# Mutating a minibinder against an Acetobacter DUF2442 protein

The target is a DUF2442 domain-containing protein from Acetobacter. Its binding site spans an N-terminal helix, a loop, and neighbouring strands where acidic side chains lie beside a leucine.

Target sequence: MANDMNYQTAREADTLHRATVPHAVSARLIRARRALHVTLSNGVEMSVPVDLLQDLHGASLNDLAKIEITPLGNGLHWPRLDADVLVEGLIAEISQKGCTSG

The starting binder has 81 residues and three helices: SRLYRMKVKKVGKKAKKKIEKAKSLEEAKNLFNEAISEMLALIDEMKSLGYKRKSILVVLDELEAAQRDLFPVIDEVEANN

Computed backbone of the complex, before any changes:
């Protein structure tokens, strides 16, 4: 009985998260600009200078070029740096820089 | 986060194999819950070792993906039993 509720609750939560939260579907380094280019599931594209991201600041282009998207697209991982960046963190960086009207 | 992402993947793969052999939906759901509990223990271990929040959340993403991958396996067990 409790097991049925835990499984069903997990299944319903997974469906809701995918329907409501955009996630990364591609990520690449733009070497010429030292910028991270990310495409989200809702069609939004964003370009973030890597030096604005604390864990990537100052890293070599070769270390930055290898990027893994986490399985559900909520994070990015750089295996050569063992660094992680959350998609929510990228959105926050863009919102803070692009939105000063508040 | 690579080490713990690999540990979570391993738990998920073992659970998938066990669930594929389940002979009832109830057994499959119990195996599912057991696997998720094991993965959450890995998250707790990361927290106790002082991993950054970013790294913990990236491993949680791996956990949620492993969880999602088990749903069709459980559905197959239900369909066959």
């Amino acid at each position: 009985m409790a097991n049925d509720m835990n499984y069903q609750t997990a299944r319903e939560a997974d469906t809701l998260h995918r329907a409501t939260v955009p996630h990364a579907v591609s990520a690449r380094l733009i070497r010429a600009r030292r910028a991270l280019h990310v495409t989200l599931s809702n069609g939004v594209e964003m370009s973030v200078p890597v030096d604005l991201l604390q864990d990537l600041h100052g890293a070599s282009l070769n270390d930055l070029a290898k990027i893994e998207i986490t399985p559900l697209g909520n994070g990015l991982h750089w295996p050569r740096l063992d660094a992680d960046v959350l998609v929510e963190g990228l959105i926050a960086e863009i919102s803070q820089k692009g939105c000063t009207s508040g | 986060s690579r080490l713990y992402r690999m540990k979570v993947k391993k738990v998920g793969k073992k659970a998938k194999k066990k669930i594929e052999k389940a002979k009832s939906l109830e057994e499959a759901k119990n195996l599912f819950n057991e696997a998720i509990s094991e993965m959450l223990a890995l998250i707790d271990e990361m927290k106790s070792l002082g991993y950054k929040r970013k790294s913990i959340l990236v491993v949680l993403d791996e956990l949620e993906a492993a969880q999602r991958d088990l749903f069709p396996v459980i559905d197959e067990v239900e369909a066959n039993n």

Binder helix 3 runs past target Asp84 and Leu86, across the Thr70 to Asn74 loop, and on to the target's N-terminal helix. Binder helix 2 also meets that helix, around target Asn3 and Tyr7, while helix 1 reaches target Glu68 and His77.

All structures and outcomes here are computed predictions, not measurements. Each variant is made from, and compared with, the best design so far, called the working design.

## Polar contacts across the site

The first variant pairs N30Y in helix 2 with K52L in the loop before helix 3. Computed binding to the target is essentially unaltered. Binder Tyr30 packs against target Asn3 where Asn30 made a hydrogen bond, and Leu52 gives up the lysine's salt bridge to target Asp55. Either these polar contacts matter little or the changes offset each other. Neither mutation is kept.

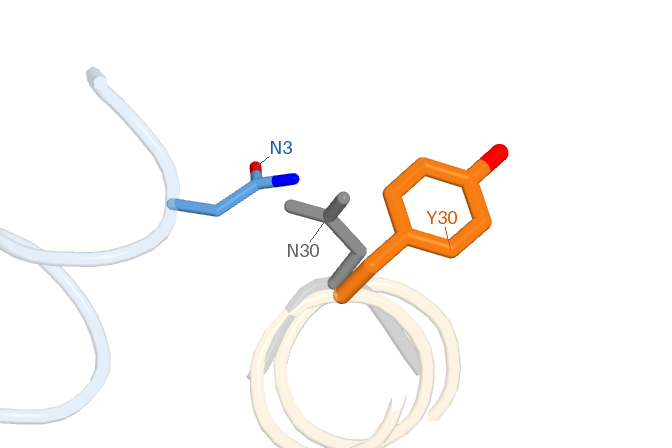
N30Y beside target Asn3, with the old side chain in gray, the new one in orange and the target in blue. Only one of the repeated predictions is pictured each time, with dashes for its possible hydrogen bonds; some don't hold up in repeat predictions, and the text doesn't count them.

With R5N in helix 1 and D61L in helix 3, predicted binding goes down. In the working design, binder Arg5 forms a salt bridge with target Glu68 and contacts His77, while binder Asp61 hydrogen-bonds to target Thr70, Asn74 and the backbone of Leu72. The variant cannot be placed reliably on the target. Asparagine lacks arginine's charge and reach, and a leucine side chain cannot hydrogen-bond, so either could be responsible. Both are dropped.

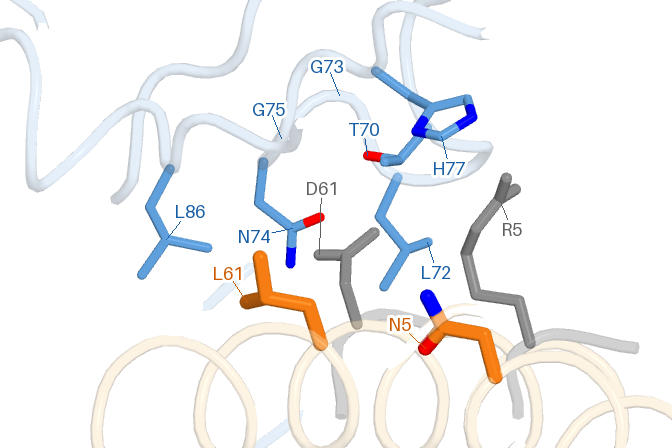
D61L and R5N, with target residues including Thr70, Leu72, Asn74 and His77.

## Helix 3 along the strands and loop

Under K54A, near the start of helix 3, the binder's predicted affinity moves upward. Binder Lys54 forms a salt bridge with target Asp55 and leans on Asp84, whereas Ala54 loses the bridge and sits against both Asp84 and Leu86. A compact, helix-favoring side chain may suit this spot better than a flexible lysine, since an exposed salt bridge competes with water and often contributes little. K54A enters the working design.

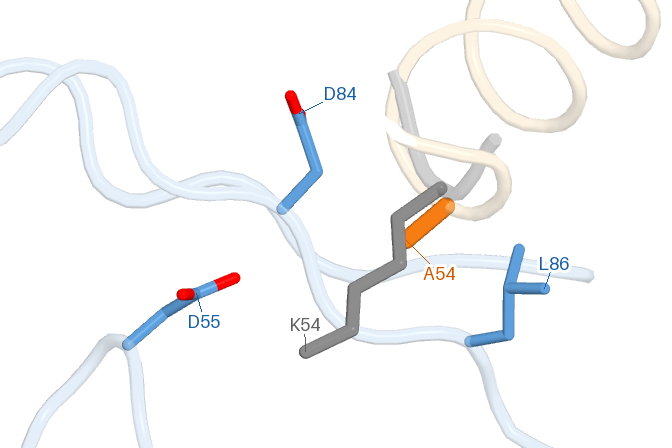
K54A with target Asp55, Asp84 and Leu86.

E64K with A65P, in the middle of helix 3, is predicted to be a large impairment. The contacts change little: binder Lys64 rests on target Leu72, which Glu64 only grazes, and Pro65 meets target Pro71 and Leu72 as the alanine does. Proline lacks the backbone amide hydrogen that a helix relies on, so strain is a plausible cause, although the pair does not isolate it. The variant is set aside.

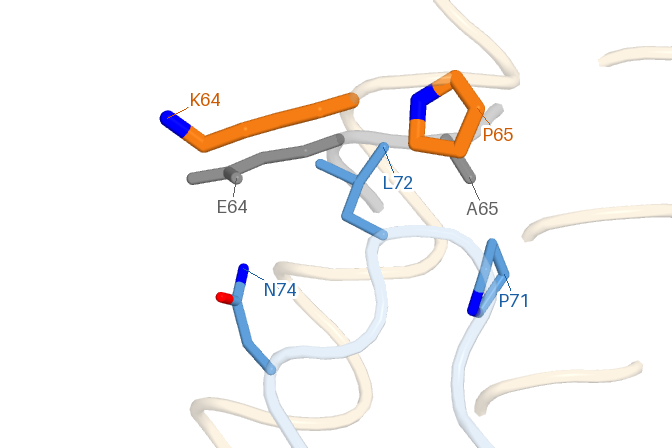
A65P and E64K with target Pro71, Leu72 and Asn74.

For A54K with V58Y, one turn apart, computed binding is far weaker. Binder Lys54 recovers its bridge to target Asp55 but loses the alanine's packing. Binder Tyr58 retains the valine's contacts with target Thr70 and Asp84 and adds His77. Meanwhile, binder Ser1 loses its hydrogen bonds to target Asp82 and Asp84, and binder Arg5 its bridge to target Glu68. Undoing K54A probably explains part of the decline, and the bulky ring may also displace the binder's N-terminal end. Ala54 and Val58 stay.

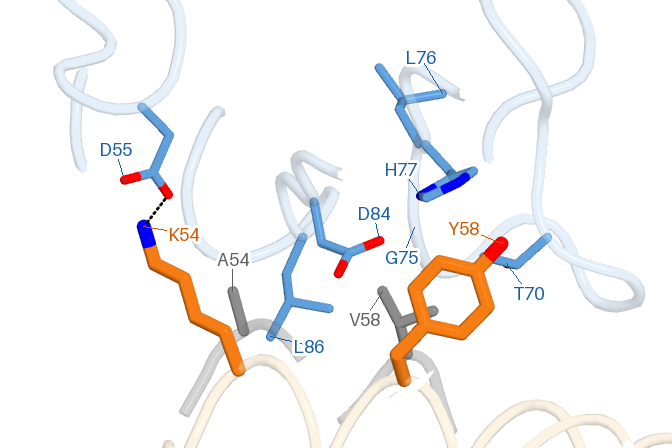
V58Y and A54K, with target residues including Asp55, Thr70, His77 and Asp84.

## The target's N-terminal helix and the edges of the site

With N33Q in helix 2, predicted binding stays about where it is. Binder Asn33 hydrogen-bonds to target Asn3 and to the backbone at Asn3 and Tyr7. Glutamine, longer by one methylene, still touches target Asn3 but bonds to Asn6. One polar arrangement seems to substitute for the other, and the working design keeps Asn33.

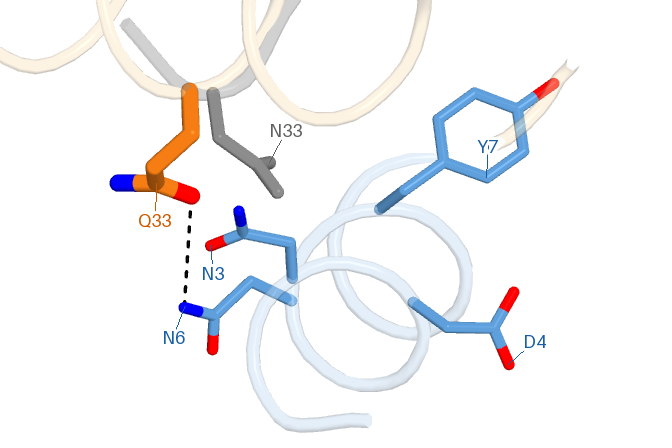
N33Q with target Asn3, Asp4, Asn6 and Tyr7.

Under A54D and R68H, both in helix 3, modelled affinity moves downward. Binder Asp54 contacts target Asp84 and Leu86 as alanine does, but brings a negative charge to an acidic patch. Binder His68 still lies against target Asp14 and Arg18, hydrogen-bonds to Asp14, and removes the arginine's positive charge from beside Arg18. Repulsion at position 54 could outweigh that relief, or the shorter histidine could carry its own cost. Neither is adopted.

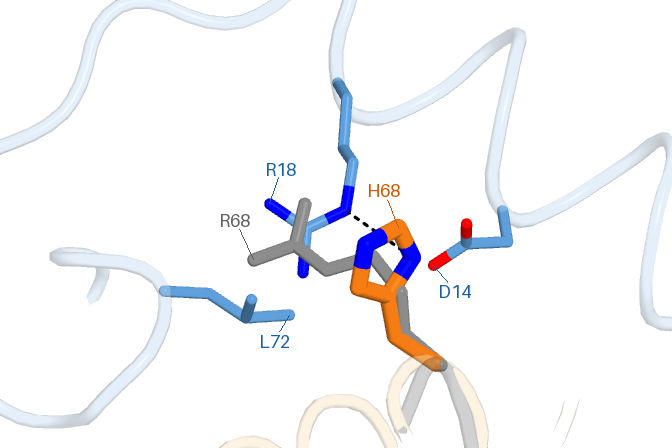
R68H with target Asp14, Arg18 and Leu72.

R5Y on its own is a predicted impairment. The salt bridge from binder Arg5 to target Glu68 disappears, and the tyrosine hardly reaches that residue. New packing between binder Asn33 and target Asn6 does not make up the difference. This suggests that a long, positive side chain is useful here, and Arg5 remains.

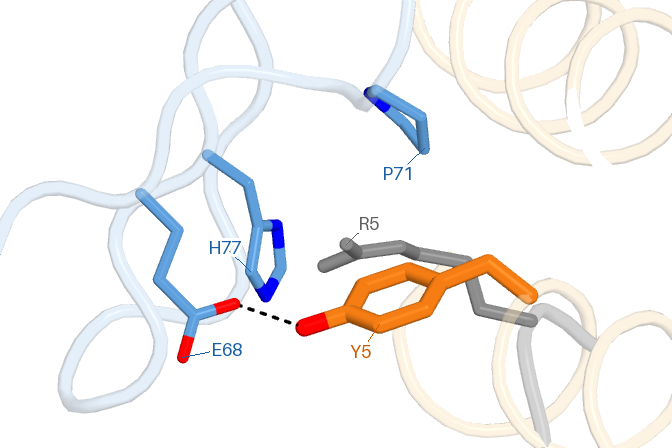
R5Y with target Glu68, Pro71 and His77.

Computed binding for E64I with I74W, both in helix 3, is roughly unchanged. Binder Ile64 gains packing against target Leu72, but Trp74 only brushes target Tyr7, against which Ile74 rests. Elsewhere, binder Asp61 gains a hydrogen bond to the backbone of target Asn74, binder Lys29 loses target Asp4 and Tyr7, and binder Asn30 loses its bond to target Asn3. Gains at the loop may cancel losses at the helix. The working design stands.

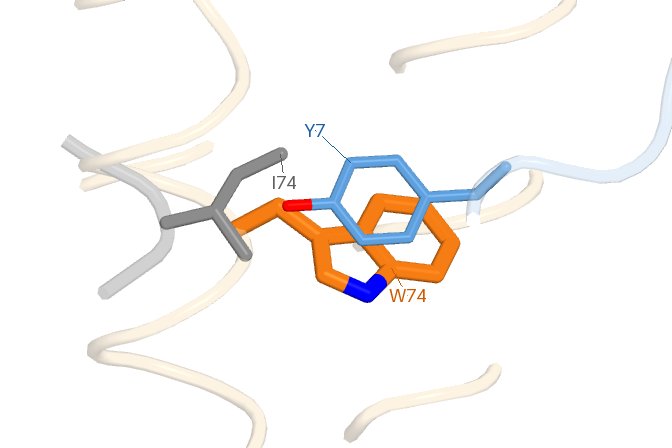
I74W beside target Tyr7.

With E64D, expected binding holds about steady. Binder Glu64 and Asp64 both make only marginal contact with target Leu72. Shortening the side chain while preserving its charge apparently changes little at this edge, and Glu64 is retained.

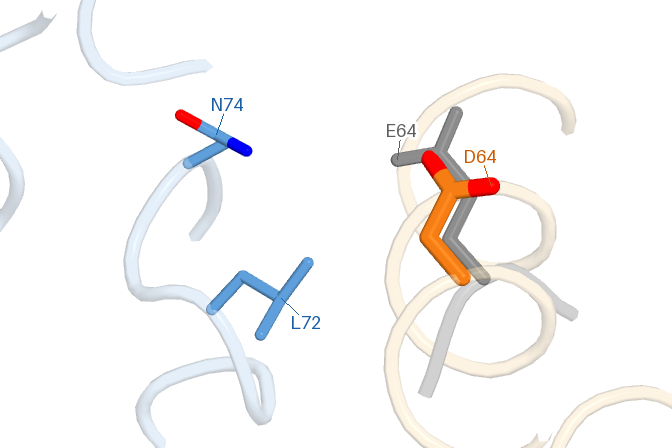
E64D with target Leu72 and Asn74.

## Around target Asp84 and beyond the interface

Under K9R in helix 1 and S55H in helix 3, predicted affinity rises. Binder position 9 has no persistent target contact with either side chain. Binder His55 preserves the serine's hydrogen bond to target Asp84 and adds packing against it, and binder Asp61 gains a bond to the backbone of target Asn74. A ring that both bonds and packs is an appealing explanation, but neither mutation is tested alone. Both are carried forward.

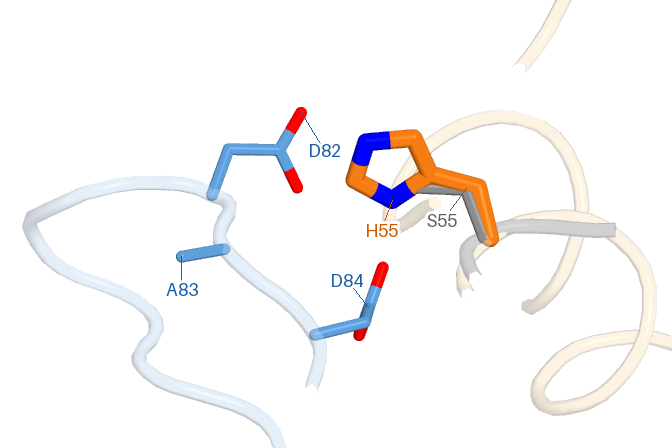
S55H with target Asp82, Ala83 and Asp84.

V58R with A65I is modelled as a severe impairment. In the working design, binder Val58 fits against target Thr70 and Asp84, and binder Ala65 against target Pro71 and Leu72. The variant has no dependable bound arrangement, so its contacts are unknown. Both mutations enlarge side chains where helix 3 lies against the target, which makes crowding a reasonable guess. They are discarded.

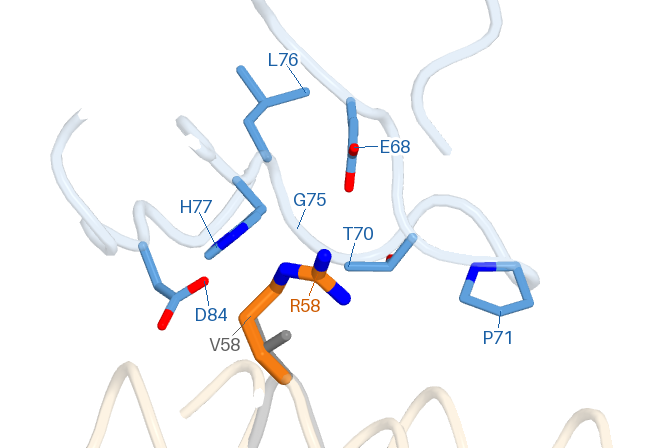
V58R laid onto the earlier design's pose, with target residues including Glu68, Thr70, His77 and Asp84.

For M6E in helix 1 with I36T in helix 2, computed binding is tighter. Neither binder position holds a steady contact with the target before or after, so contacts do not explain the gain. Both mutations replace hydrophobic side chains with polar ones, which might affect how the binder's own helices settle. Both join the working design.

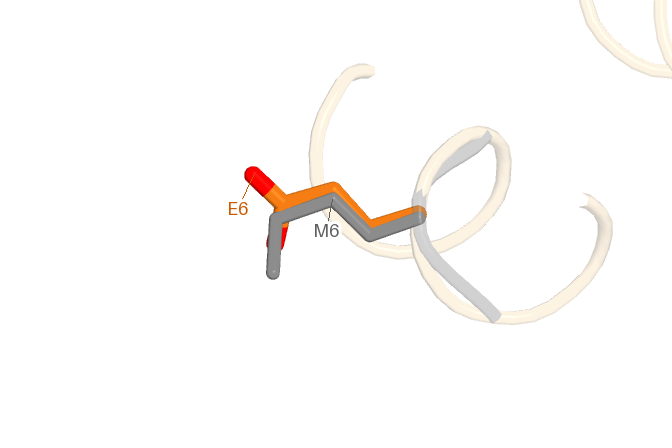
M6E, with no target residue near enough to be drawn.

## The length of helix 3 and the binder's N-terminus

With D61L and I74L, predicted binding drops sharply. Binder Asp61 in the working design hydrogen-bonds to target Thr70 and Asn74 and to the backbone at Leu72 and Asn74, while binder Ile74 lies against target Tyr7. No trustworthy placement emerges for the variant. I74L is chemically mild, whereas D61L removes a whole polar network, making it the likelier cause, though not a proven one. Neither is kept.

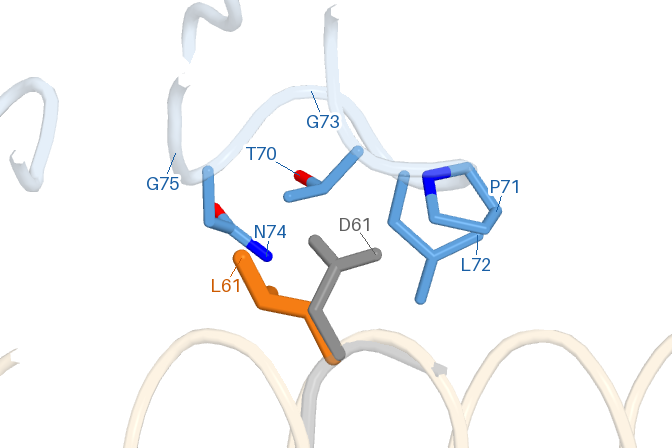
D61L laid onto the earlier design's pose, with target residues Thr70 through Gly75.

Under R2K and A54P, modelled affinity scarcely moves. Binder Lys2 keeps the backbone hydrogen bond to target Asp82. Binder Pro54 still touches target Asp84 but no longer Leu86, and binder Lys52 loses its bridge to target Asp55. Proline is generally easier to accommodate in a helix's first turn than in its middle, which may explain the contrast with the A65P variant. Arg2 and Ala54 stay.

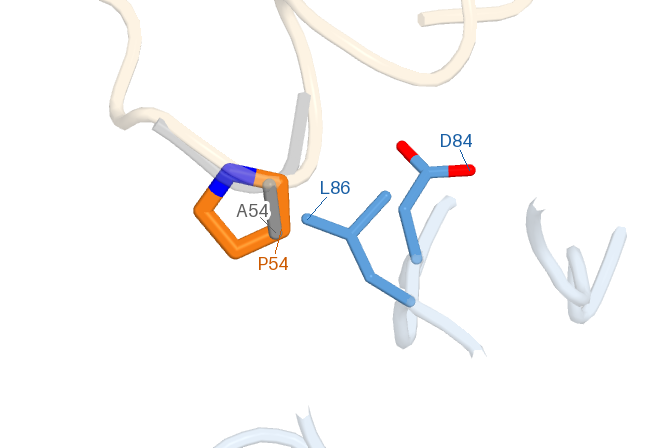
A54P with target Asp84 and Leu86.

E64Y is predicted to impair binding. Despite its size, binder Tyr64 only skims target Leu72, as the glutamate does. Nearby, binder Asp61 exchanges its hydrogen bond to the backbone of target Asn74 for packing against that residue. Since aspartate is tolerated at position 64, as is isoleucine alongside I74W, the trouble may be a large ring disturbing the loop contacts. Glu64 remains.

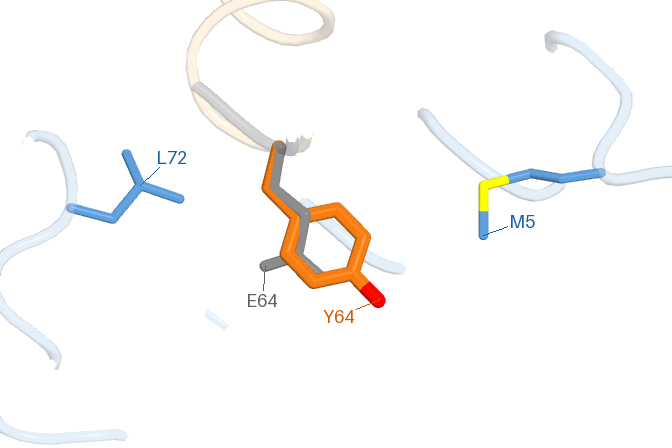
E64Y with target Met5 and Leu72.

For D61Y with F71M, computed binding is much weaker. The variant cannot be positioned with confidence. Tyrosine is unlikely to reproduce the compact hydrogen-bond network between binder Asp61 and the target loop, and methionine lacks the flat ring that binder Phe71 sets against target Tyr7, Ala10, Arg11 and Asp14. Either loss could matter, and both mutations are rejected.

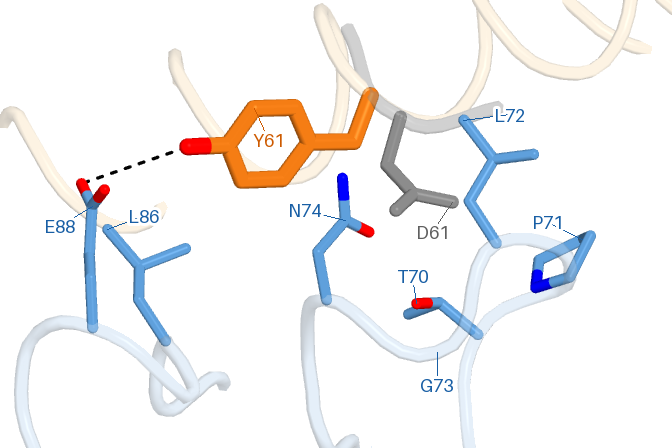
D61Y, with target residues including Thr70, Leu72, Asn74 and Leu86.

## The interface as a whole

The best design overall has this sequence: SRLYREKVRKVGKKAKKKIEKAKSLEEAKNLFNEATSEMLALIDEMKSLGYKRAHILVVLDELEAAQRDLFPVIDEVEANN

It carries M6E, K9R, I36T, K54A and S55H. Its interface is modelled with confidence, and its predicted binding is far better than that of the starting design.

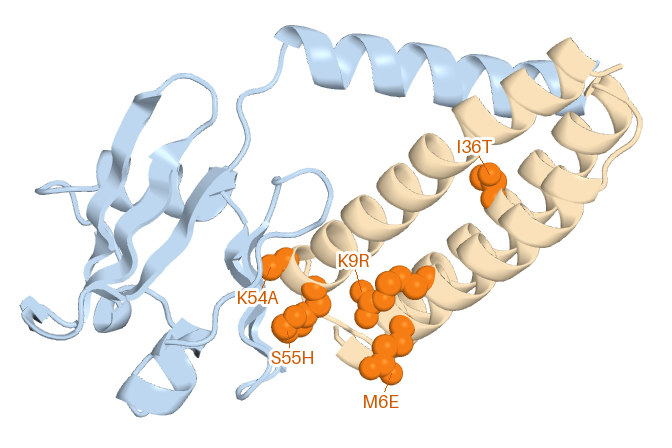
The final complex, with the target in pale blue, the binder in pale orange and side chains that differ from the start as orange spheres.

The predictions favor a binder whose helix 3 lies close along the target. They suggest a compact, uncharged residue at binder position 54 against target Asp84 and Leu86, with a side chain at 55, such as histidine, that can both bond to and pack against Asp84. At the target loop, they favor binder Asp61 for hydrogen bonding, flanked by small nonpolar Val58 and Ala65. Every variant that alters one of these three fares worse, though always with a second mutation present.

On either side, the favored design pairs binder Arg5 with target Glu68 and gathers the binder's hydrophobic Phe32, Phe71 and Ile74 around target Tyr7. Salt bridges to target Asp55 appear dispensable, and positions outside the interface can matter, as the polar pair at binder 6 and 36 shows.

The predictions argue directly against tyrosine at binder position 5 or 64 and lysine at 54. Paired mutations also suggest avoiding negative charge at 54, bulk at 58 or 65, proline in the middle of helix 3, and a hydrophobic or aromatic replacement for Asp61.